A binder for this site on restriction endonuclease subunit S from Bacteroides faced a mixed chemical problem. The surface was largely helical, with aromatic and aliphatic side chains set among charged ones. Covering nonpolar groups releases water favorably, but burying a charge is costly unless a partner replaces the water it loses.

The target sequence was: MSQFIEMTTRSELNKKSIGEIAEVRTGSTPSRSNPEYWNGTHYWVSAQDMGNKYIYDTLEKITDKGYATCKVVPAGSILYVCRGSIGVMSINTMDCATNQSICTATCKKGYNTEYLYYALKVAEKTIKKQGIGTSFKSLNQSAFSSIEILFPAIEIQDKFAAIAKQADKSKSYVRIALKNLESILGYCIRQVA

The starting design, a 63-residue minibinder with three helices, was: NKKLLYDLEIAWIKIKMDIVIGSENIKEAVKKEVKKFAKEYKFSKKQTKELEKILIKEFKKIL

Structure prediction before any mutation:
């Protein structure tokens, strides 16, 4: 049974698909053979830019002409890699476009983006196991939109998001503590094997 | 082991959700998620208690 479901077993939890609670998009790549599209000022996201929870900049940028061929993703949206490294995700801090390998979700009123980010992160194993196949398989936009998440009341989503943002500042400290734990546990595990 | 560290990070997030969303106390939330983690990785009772102790300490610092 999914630990996500057990974690969210409150009487006011509502199961909703991403498509019900967010505007979903799939990106595109302006023609690389047309230099009029590239080296402008508009952010264009690929998976290379998604190493961290938040995106502050992109390696590649597009012109007004390039941007006009793309779907605009408002700041504060979930960007989720749907082809290749499925499950890599970030939140954009600025309006952007994305390439065709990225699906995006812009939450509607009543749904907190930070909550959705962490809910998707803990659901990753279930998403990979159910209906999307083996490694290197893709999620099309329809499959991404159909992912179901349990949502508490918006006030609880916001409370969780506020606490989660504060914990992100100590992420490196937590990783150091977990690495020390892993070293100890890894030694003990190898002794049994 | 990158898989072990990743799964610990996921457990960390789940514990936080249990406390904030589920209104569970720190000790109970940690014990619940550590029990699942320890079963998957076949930890001894000693290893399980050490993991619980470390996580309870860290959550008390943050919350």
């Amino acid at each position: 049974m999914s630990q996500f479901i057990e974690m969210t077993t409150r009487s006011e939890l509502n199961k909703k698909s991403i498509g019900e609670i967010a505007e979903v998009r799939t990106g595109s790549t302006p023609s690389r053979s047309n230099p009029e599209y590239w080296n402008g000022t508009h952010y264009w996201v690929s998976a290379q830019d998604m190493g961290n929870k938040y995106i502050y900049d992109t390696l590649e940028k597009i012109t007004d002409k390039g941007y006009a061929t793309c779907k605009v993703v408002p700041a504060g949206s979930i960007l989720y890699v749907c082809r290749g490294s499925i499950g890599v995700m970030s939140i954009n801090t600025m309006d952007c476009a994305t390439n065709q390998s990225i699906c995006t979700a812009t939450c509607k009123k009543g749904y907190n983006t930070e909550y959705l980010y962490y809910a998707l992160k803990v659901a990753e194993k279930t998403i990979k196991k159910q209906g999307i196949g083996t490694s290197f398989k893709s999620l099309n936009q329809s499959a991404f939109s159909s992912i179901e998440i349990l949502f508490p009341a918006i006030e609880i989503q916001d409370k969780f998001a506020a606490i989660a943002k504060q914990a992100d500042k100590s992420k490196s400290y937590v990783r150091i503590a977990l690495k020390n734990l892993e070293s100890i546990l890894g030694y003990c595990i190898r002794q049994v094997a | 082991n990158k898989k072990l560290l990743y799964d610990l990070e996921i457990a960390w997030i789940k514990i936080k959700m249990d406390i904030v969303i589920g209104s569970e106390n720190i000790k109970e939330a940690v014990k619940k998620e550590v029990k699942k983690f320890a079963k998957e990785y076949k930890f001894s009772k000693k290893q399980t208690k050490e993991l619980e102790k470390i996580l309870i300490k860290e959550f008390k610092k943050i919350l």

All structures and binding effects here were computed, not measured, and may be mistaken. Each candidate was made from the best design so far, called the reference, and compared with it.

## Candidate 1: L4Q, I62R, L63F

L4Q put an amide in binder helix 1, while I62R and L63F added a charge and a ring at the C-terminal end. The starting design could not be placed reliably on the target, so the original contacts were unknown. Per the model, these substitutions probably left recognition about the same, and they were not kept.

Binder Arg62 hydrogen-bonded to target Ser170 and lay against Tyr173. Binder Gln4 only grazed target Glu182 and Leu185, as Phe63 did Ile163. These contacts brought no clear advantage.

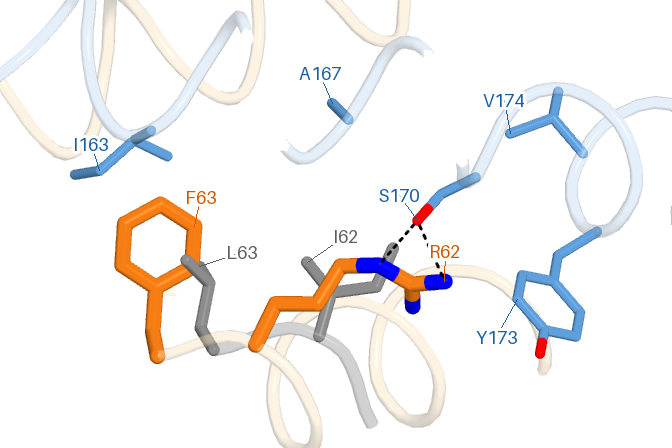
I62R and L63F near target Ile163, Ser170 and Tyr173, with old side chains gray, new ones orange and target residues blue. The close-ups each come from a single predicted structure, whose polar contacts are dashed; some don't hold up in repeat predictions, and the text doesn't count them.

## Candidate 2: L4F, L8I, E33N, L51K

L4F and L8I reshaped nonpolar residues in helix 1, E33N removed a charge from helix 2, and L51K added one to helix 3. Again, the old residues had no assignable partners. The predicted binding verdict was unfavorable, and the starting design remained the reference. With neither design reliably placed, contacts could not explain the decline.

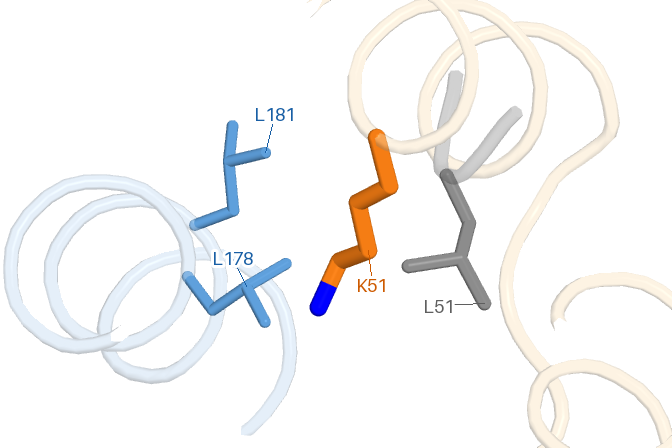
L51K beside target Leu178 and Leu181.

## Candidate 3: I21V, Y41W, L55Y

I21V shortened a helix 1 side chain by one carbon, Y41W enlarged a ring in helix 2, and L55Y introduced one in helix 3, all at positions without known contacts. The variant was predicted to associate far more readily than the reference, and replaced it.

A defined pose emerged, with binder Val21 against target Leu13 and Pro152. Binder Trp41 made no lasting target contact, and Tyr55 only brushed target Val174. Valine may have fitted its nonpolar niche better, but the aromatic residues could also have helped through the binder's own fold.

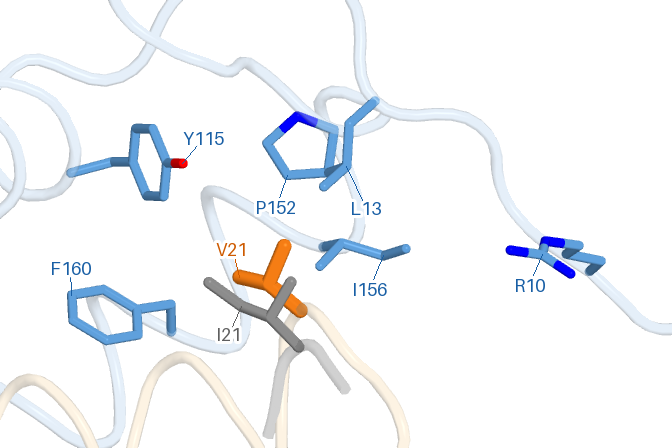
I21V among target Leu13, Tyr115, Pro152 and Ile156.

## Candidate 4: V21P, F43Y

V21P replaced the valine touching target Leu13 and Pro152. F43Y added a hydroxyl to a loop residue resting on target Leu181 and Leu185. According to the model, the pair probably impaired recognition severely, and it was discarded.

No reliable pose remained. Proline lacks a backbone amide hydrogen and may have distorted helix 1, while the hydroxyl may have been poorly tolerated beside the leucines.

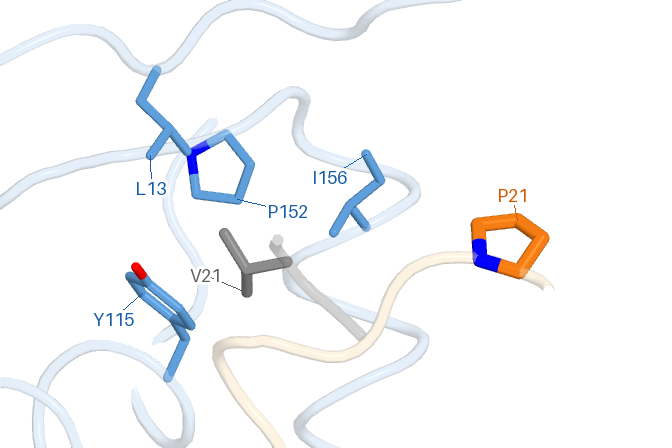
V21P laid onto the earlier design's pose, near target Leu13, Tyr115 and Pro152.

## Candidate 5: W12H, V20M, Q47W, E50H

In binder helix 1, Trp12 grazed target Ser170 and Val20 lay against target Lys159 and Phe160. In helix 3, Gln47 contacted target Ile184 and Glu50 brushed target Asn180. For their joint replacement, the computed binding verdict was strongly unfavorable, so the reference stood.

Binder Met20 kept valine's partners and also reached target Ile163. Binder His12 and His50 found no steady partners, and Trp47 scarcely met target Ile184. Binder Met17 and Val21 gained target Tyr115, while Val21 lost Leu13. The longer methionine may have disturbed the seating of helix 1, though its effect was not isolated.

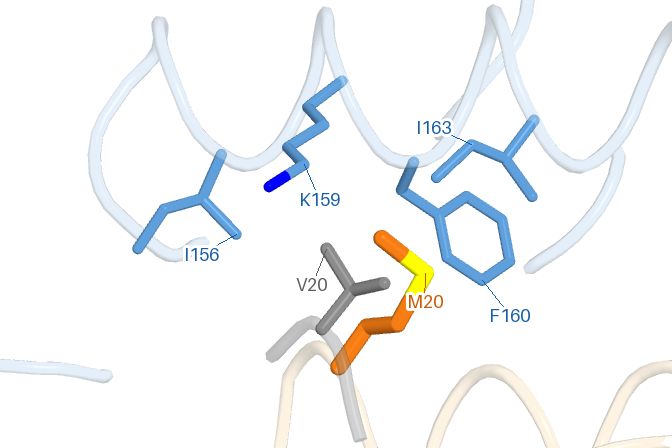
V20M beside target Lys159, Phe160 and Ile163.

## Candidate 6: E9I, I13Y, I62V

E9I removed a helix 1 carboxylate that formed a salt bridge with target Lys171. I13Y enlarged the residue against target Tyr118, Lys121 and Val122, and I62V trimmed the helix 3 residue on target Ile163. This variant was expected to associate far less readily than the reference and was set aside.

It could not be positioned with confidence. Leaving the target lysine without its countercharge was a plausible cause, but the substitutions could not be judged separately.

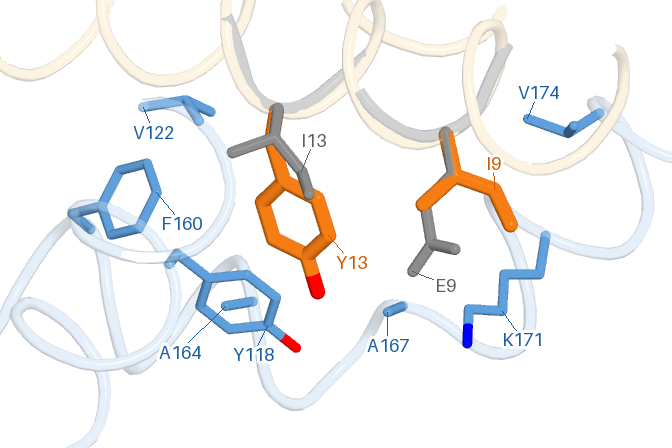
I13Y and E9I superimposed on the earlier pose, with target Tyr118, Val122 and Lys171.

## Candidate 7: L8T, Q47Y, E50R, K61Y

L8T made polar a helix 1 residue that covered target Leu178. The other substitutions lay in helix 3, where Gln47 met target Ile184, and Glu50 and Lys61 lightly touched target Asn180 and Tyr173, respectively. Per the model, the set probably weakened recognition greatly, and none of it was retained.

The pose was again undefined. Threonine offers less nonpolar surface than leucine and favors helices less, which may have mattered, as may the charge reversal at binder position 50.

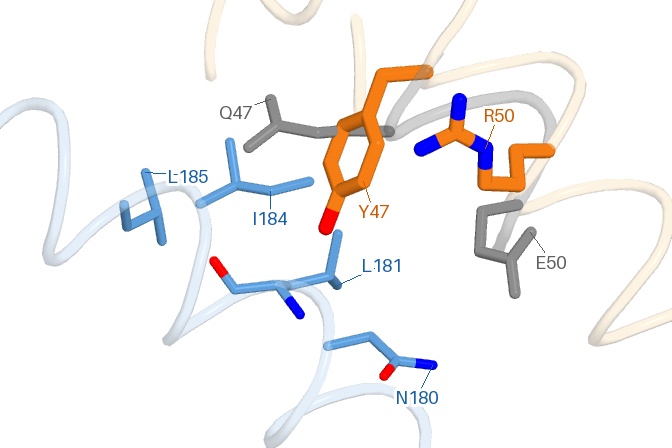
Q47Y and E50R laid onto the earlier pose, beside target Asn180, Leu181 and Ile184.

## Candidate 8: E9Q, V21I, K61I

E9Q neutralized the partner of target Lys171, V21I restored isoleucine beside target Leu13 and Pro152, and K61I replaced a lysine that skimmed target Tyr173. The predicted verdict on binding was strongly unfavorable, leaving the reference unchanged.

No dependable contacts could be assigned. Glutamine approximates glutamate's shape but cannot form a salt bridge, so charge may have mattered at binder position 9. Isoleucine at position 21, shared with the unplaced starting design, was another suspect.

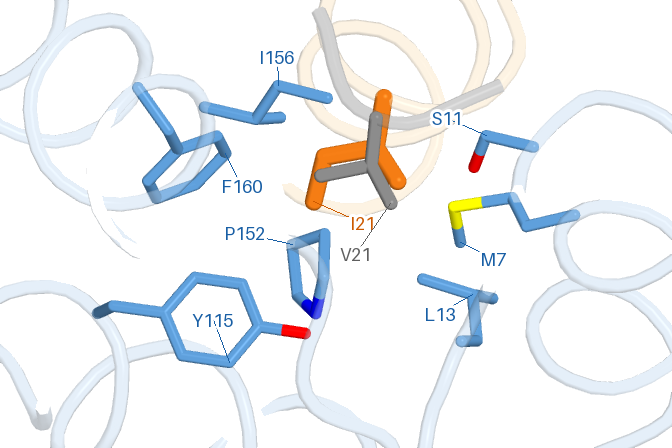
V21I among target Leu13, Tyr115, Pro152 and Phe160.

## Candidate 9: L8H, I13Q, V21S, E50V

Polar residues replaced binder Leu8, which covered target Leu178; Ile13, which met target Tyr118, Lys121 and Val122; and Val21, which touched target Leu13 and Pro152. E50V removed a charge near target Asn180. The variant was modelled as associating far less readily than the reference and was dropped.

It had no settled placement. The likeliest explanation was that helix 1 had lost much of the hydrophobic surface it buried against the target.

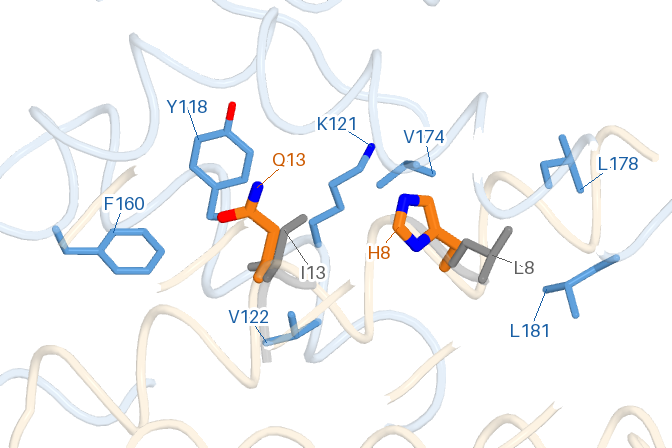
I13Q and L8H overlaid on the earlier pose, with target Tyr118, Val122 and Leu178.

## Candidate 10: N1D, I13Y, K16I, E24M

N1D and E24M altered loop residues without steady target contacts. In helix 1, I13Y replaced the isoleucine on target Tyr118, Lys121 and Val122, and K16I replaced a lysine lying across target Phe160 and Ile163. In the model, these substitutions probably enhanced recognition, and the candidate became the reference.

Binder Tyr13 packed against target Tyr118, Lys121 and Ala164 and hydrogen-bonded to Asp168. Binder Ile16 kept lysine's nonpolar partners without bringing a charge to them. Either feature could have helped, whereas the loop residues stayed unengaged. Elsewhere, binder Trp12 gained target Ala167, Met17 lost target Tyr118 and Val122, and Val21 lost target Leu13. Because I13Y had also appeared in candidate 6, that earlier decline probably depended on its companions.

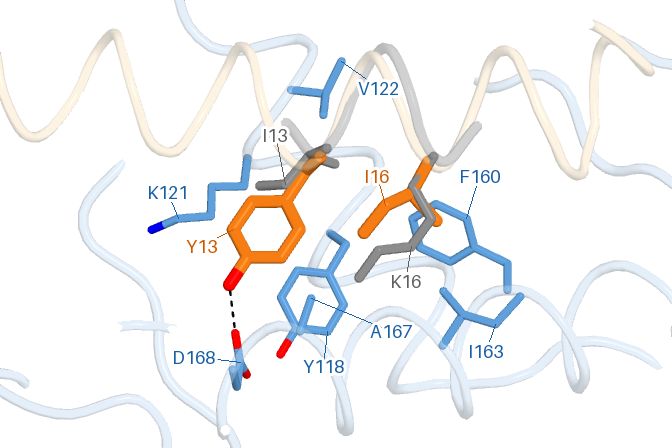
I13Y and K16I with target Tyr118, Lys121, Phe160, Ile163 and Asp168.

## Candidate 11: Y13K, V20W

Y13K exchanged the tyrosine bonded to target Asp168 for a flexible cation. V20W put a large ring where valine met target Lys159 and Phe160. The computed verdict on binding was strongly unfavorable, and both were rejected.

Binder Lys13 formed a salt bridge with target Asp168 and kept Tyr118, but lost Lys121 and Ala164. Binder Trp20 added target Ile163, which binder Ile16 and Leu63 relinquished as the pose shifted. Tryptophan may have displaced its neighbors, and the new ion pair apparently did not compensate for the altered packing.

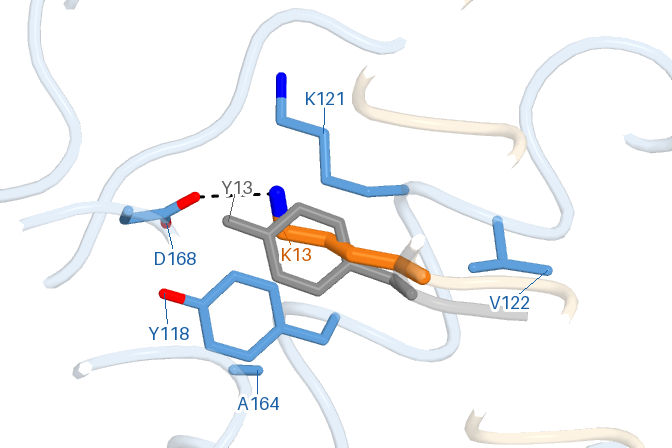
Y13K near target Tyr118, Lys121 and Asp168.

## Candidate 12: D7E, Y13L, E58R

D7E lengthened the helix 1 acid paired with target Lys125. Y13L removed the ring and hydroxyl lying between target Tyr118 and Asp168, and E58R reversed a helix 3 charge against target Tyr173. The variant was predicted to associate less readily than the reference and was not adopted.

Binder Glu7 preserved the salt bridge, but Arg58 only grazed target Tyr173. Binder Leu13 met target Tyr118, Lys121 and Val122 without a hydrogen bond. The pose shifted, and binder Glu9 traded target Lys171 for Lys121 while approaching the like-charged Asp168. Tyrosine may therefore have helped hold helix 1 in register.

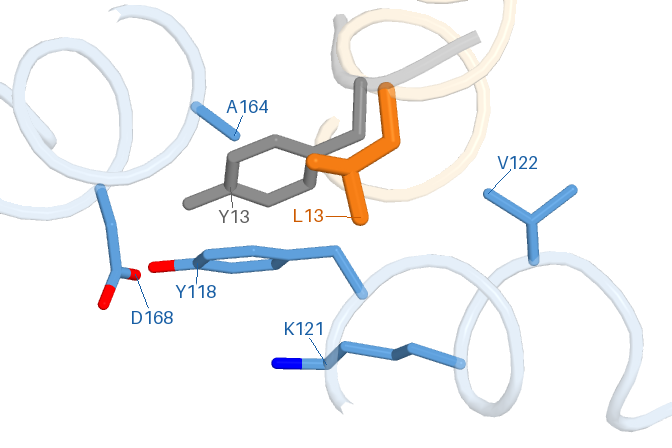
Y13L beside target Tyr118, Lys121, Val122 and Asp168.

## Candidate 13: K14F, E58S, I62F

K14F placed a ring where helix 1 touched target Val122. In helix 3, E58S shortened the residue on target Tyr173 and I62F enlarged the one on target Gln166. Per the model, the combination probably impaired recognition, and the reference was retained.

Each phenylalanine merely kept its predecessor's partner, while binder Ser58 lost target Tyr173 and brushed Val174. The lost packing may have outweighed anything the rings supplied.

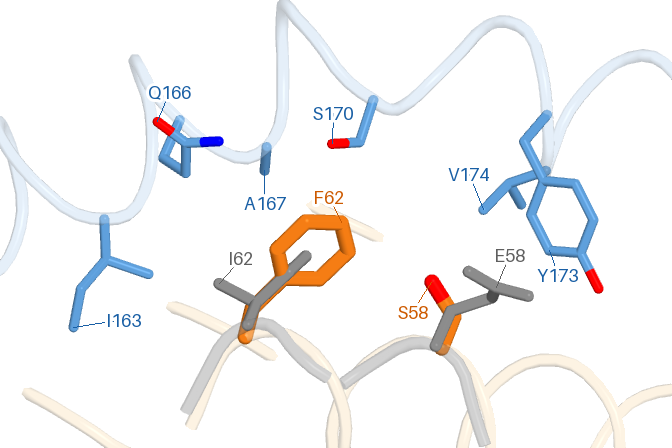
I62F and E58S near target Gln166, Tyr173 and Val174.

## Candidate 14: Y6N, I10F, V20Y

These substitutions all lay in binder helix 1, where Tyr6 hydrogen-bonded to target Glu124, Ile10 rested on target Lys121, and Val20 met target Lys159 and Phe160. The predicted binding verdict was strongly unfavorable, and none was carried forward.

In a shifted pose, binder Asn6 had no steady partner, Phe10 moved to target Val122 and Lys125, and Tyr20 exchanged valine's partners for target Ile163. The lost hydrogen bond may have contributed. Methionine, tryptophan and tyrosine at position 20 had all accompanied large declines, suggesting limited room, although none was tested alone.

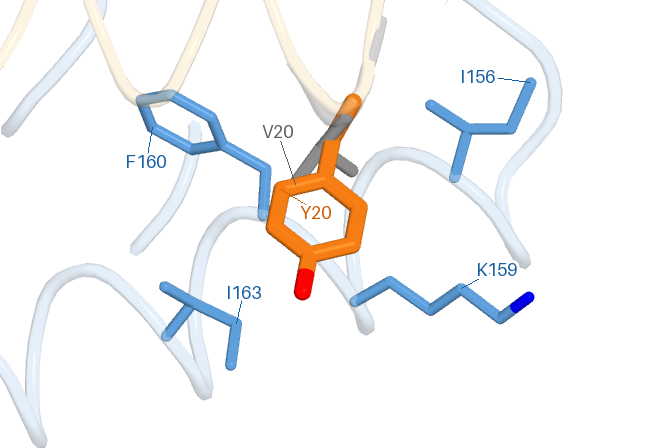
V20Y beside target Lys159, Phe160 and Ile163.

## Candidate 15: L5I, Q47N

L5I moved the branch point of a helix 1 residue on target Arg175 and Leu178. Q47N shortened a helix 3 amide that skimmed target Leu181, Leu185 and Cys188. The variant was expected to associate about as readily as the reference, which stayed in place.

Binder Ile5 kept only target Leu178, while Asn47 settled against target Ile184 and Leu8 gained target Leu181. The gains and losses seemed to cancel.

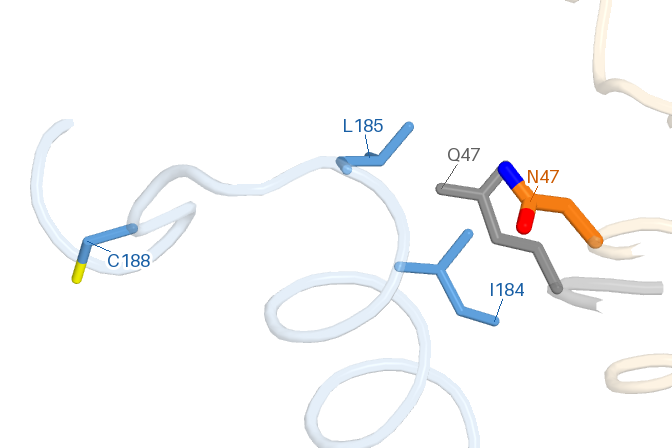
Q47N near target Ile184, Leu185 and Cys188.

## Candidate 16: W12M, M17F

In helix 1, W12M removed a ring from target Ala167 and Val174, and M17F added one where methionine met target Tyr115, Ala119 and Phe160. According to the model, the pair probably enhanced recognition, and it was kept.

Binder Phe17 retained methionine's partners and added target Phe4, Tyr118 and Val122, while Met12 kept target Ala167. Binder Tyr13 now also packed against target Asp168, ceding Ala164 to binder Ile16, and binder Ile54 gained target Leu181. A rigid ring plausibly filled the aromatic pocket better than methionine had, although W12M may have shared the credit.

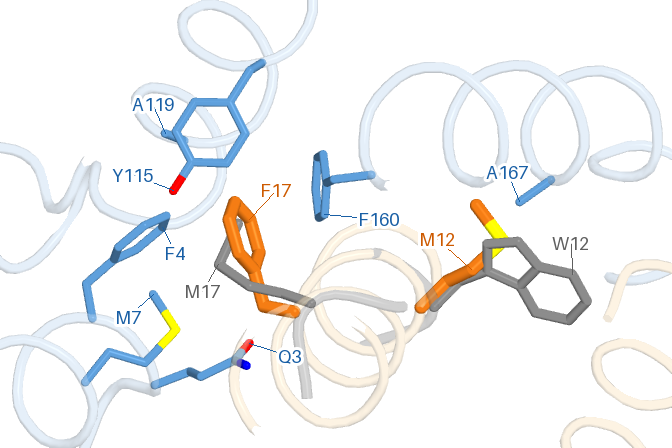
M17F and W12M with target Phe4, Tyr115, Ala119, Phe160 and Ala167.

## The resulting design

Candidate 16 was the best overall, with a confidently modelled interface and far better predicted binding than the start. It carried N1D, W12M, I13Y, K16I, M17F, I21V, E24M, Y41W and L55Y.

Its sequence was: DKKLLYDLEIAMYKIIFDIVVGSMNIKEAVKKEVKKFAKEWKFSKKQTKELEKIYIKEFKKIL

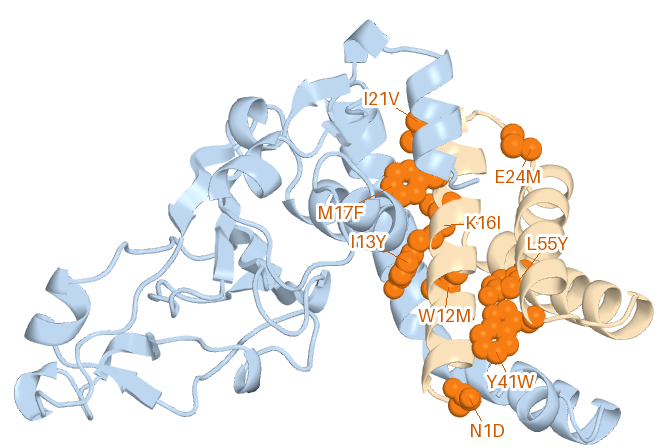
The whole final complex, with the target pale blue, the binder pale orange and side chains that differ from the start as orange spheres.

The predictions favored an interface carried by binder helix 1. At its center were Phe17 in the pocket around target Tyr115 and Phe160, aliphatic Ile16 on target Phe160 and Ile163, and Tyr13, whose ring met target Tyr118 while it hydrogen-bonded to Asp168. Compact valines suited binder positions 20 and 21, and leucines at 5 and 8 covered target Leu178.

Around this core, the favored design paired binder Glu9 with target Lys171 and Arg175, Tyr6 with target Glu124, and Glu40 with target Lys125. Helix 3 lent support, with Leu51 and Ile54 on target Leu181 and Glu58 on target Tyr173.

Because substitutions always came in groups, each preference remained an inference. Within that limit, the predictions favored avoiding bulk at binder position 20, departures from valine at 21, polar residues at 8, loss of the acid at 9 or 58, and replacement of the tyrosine at 13.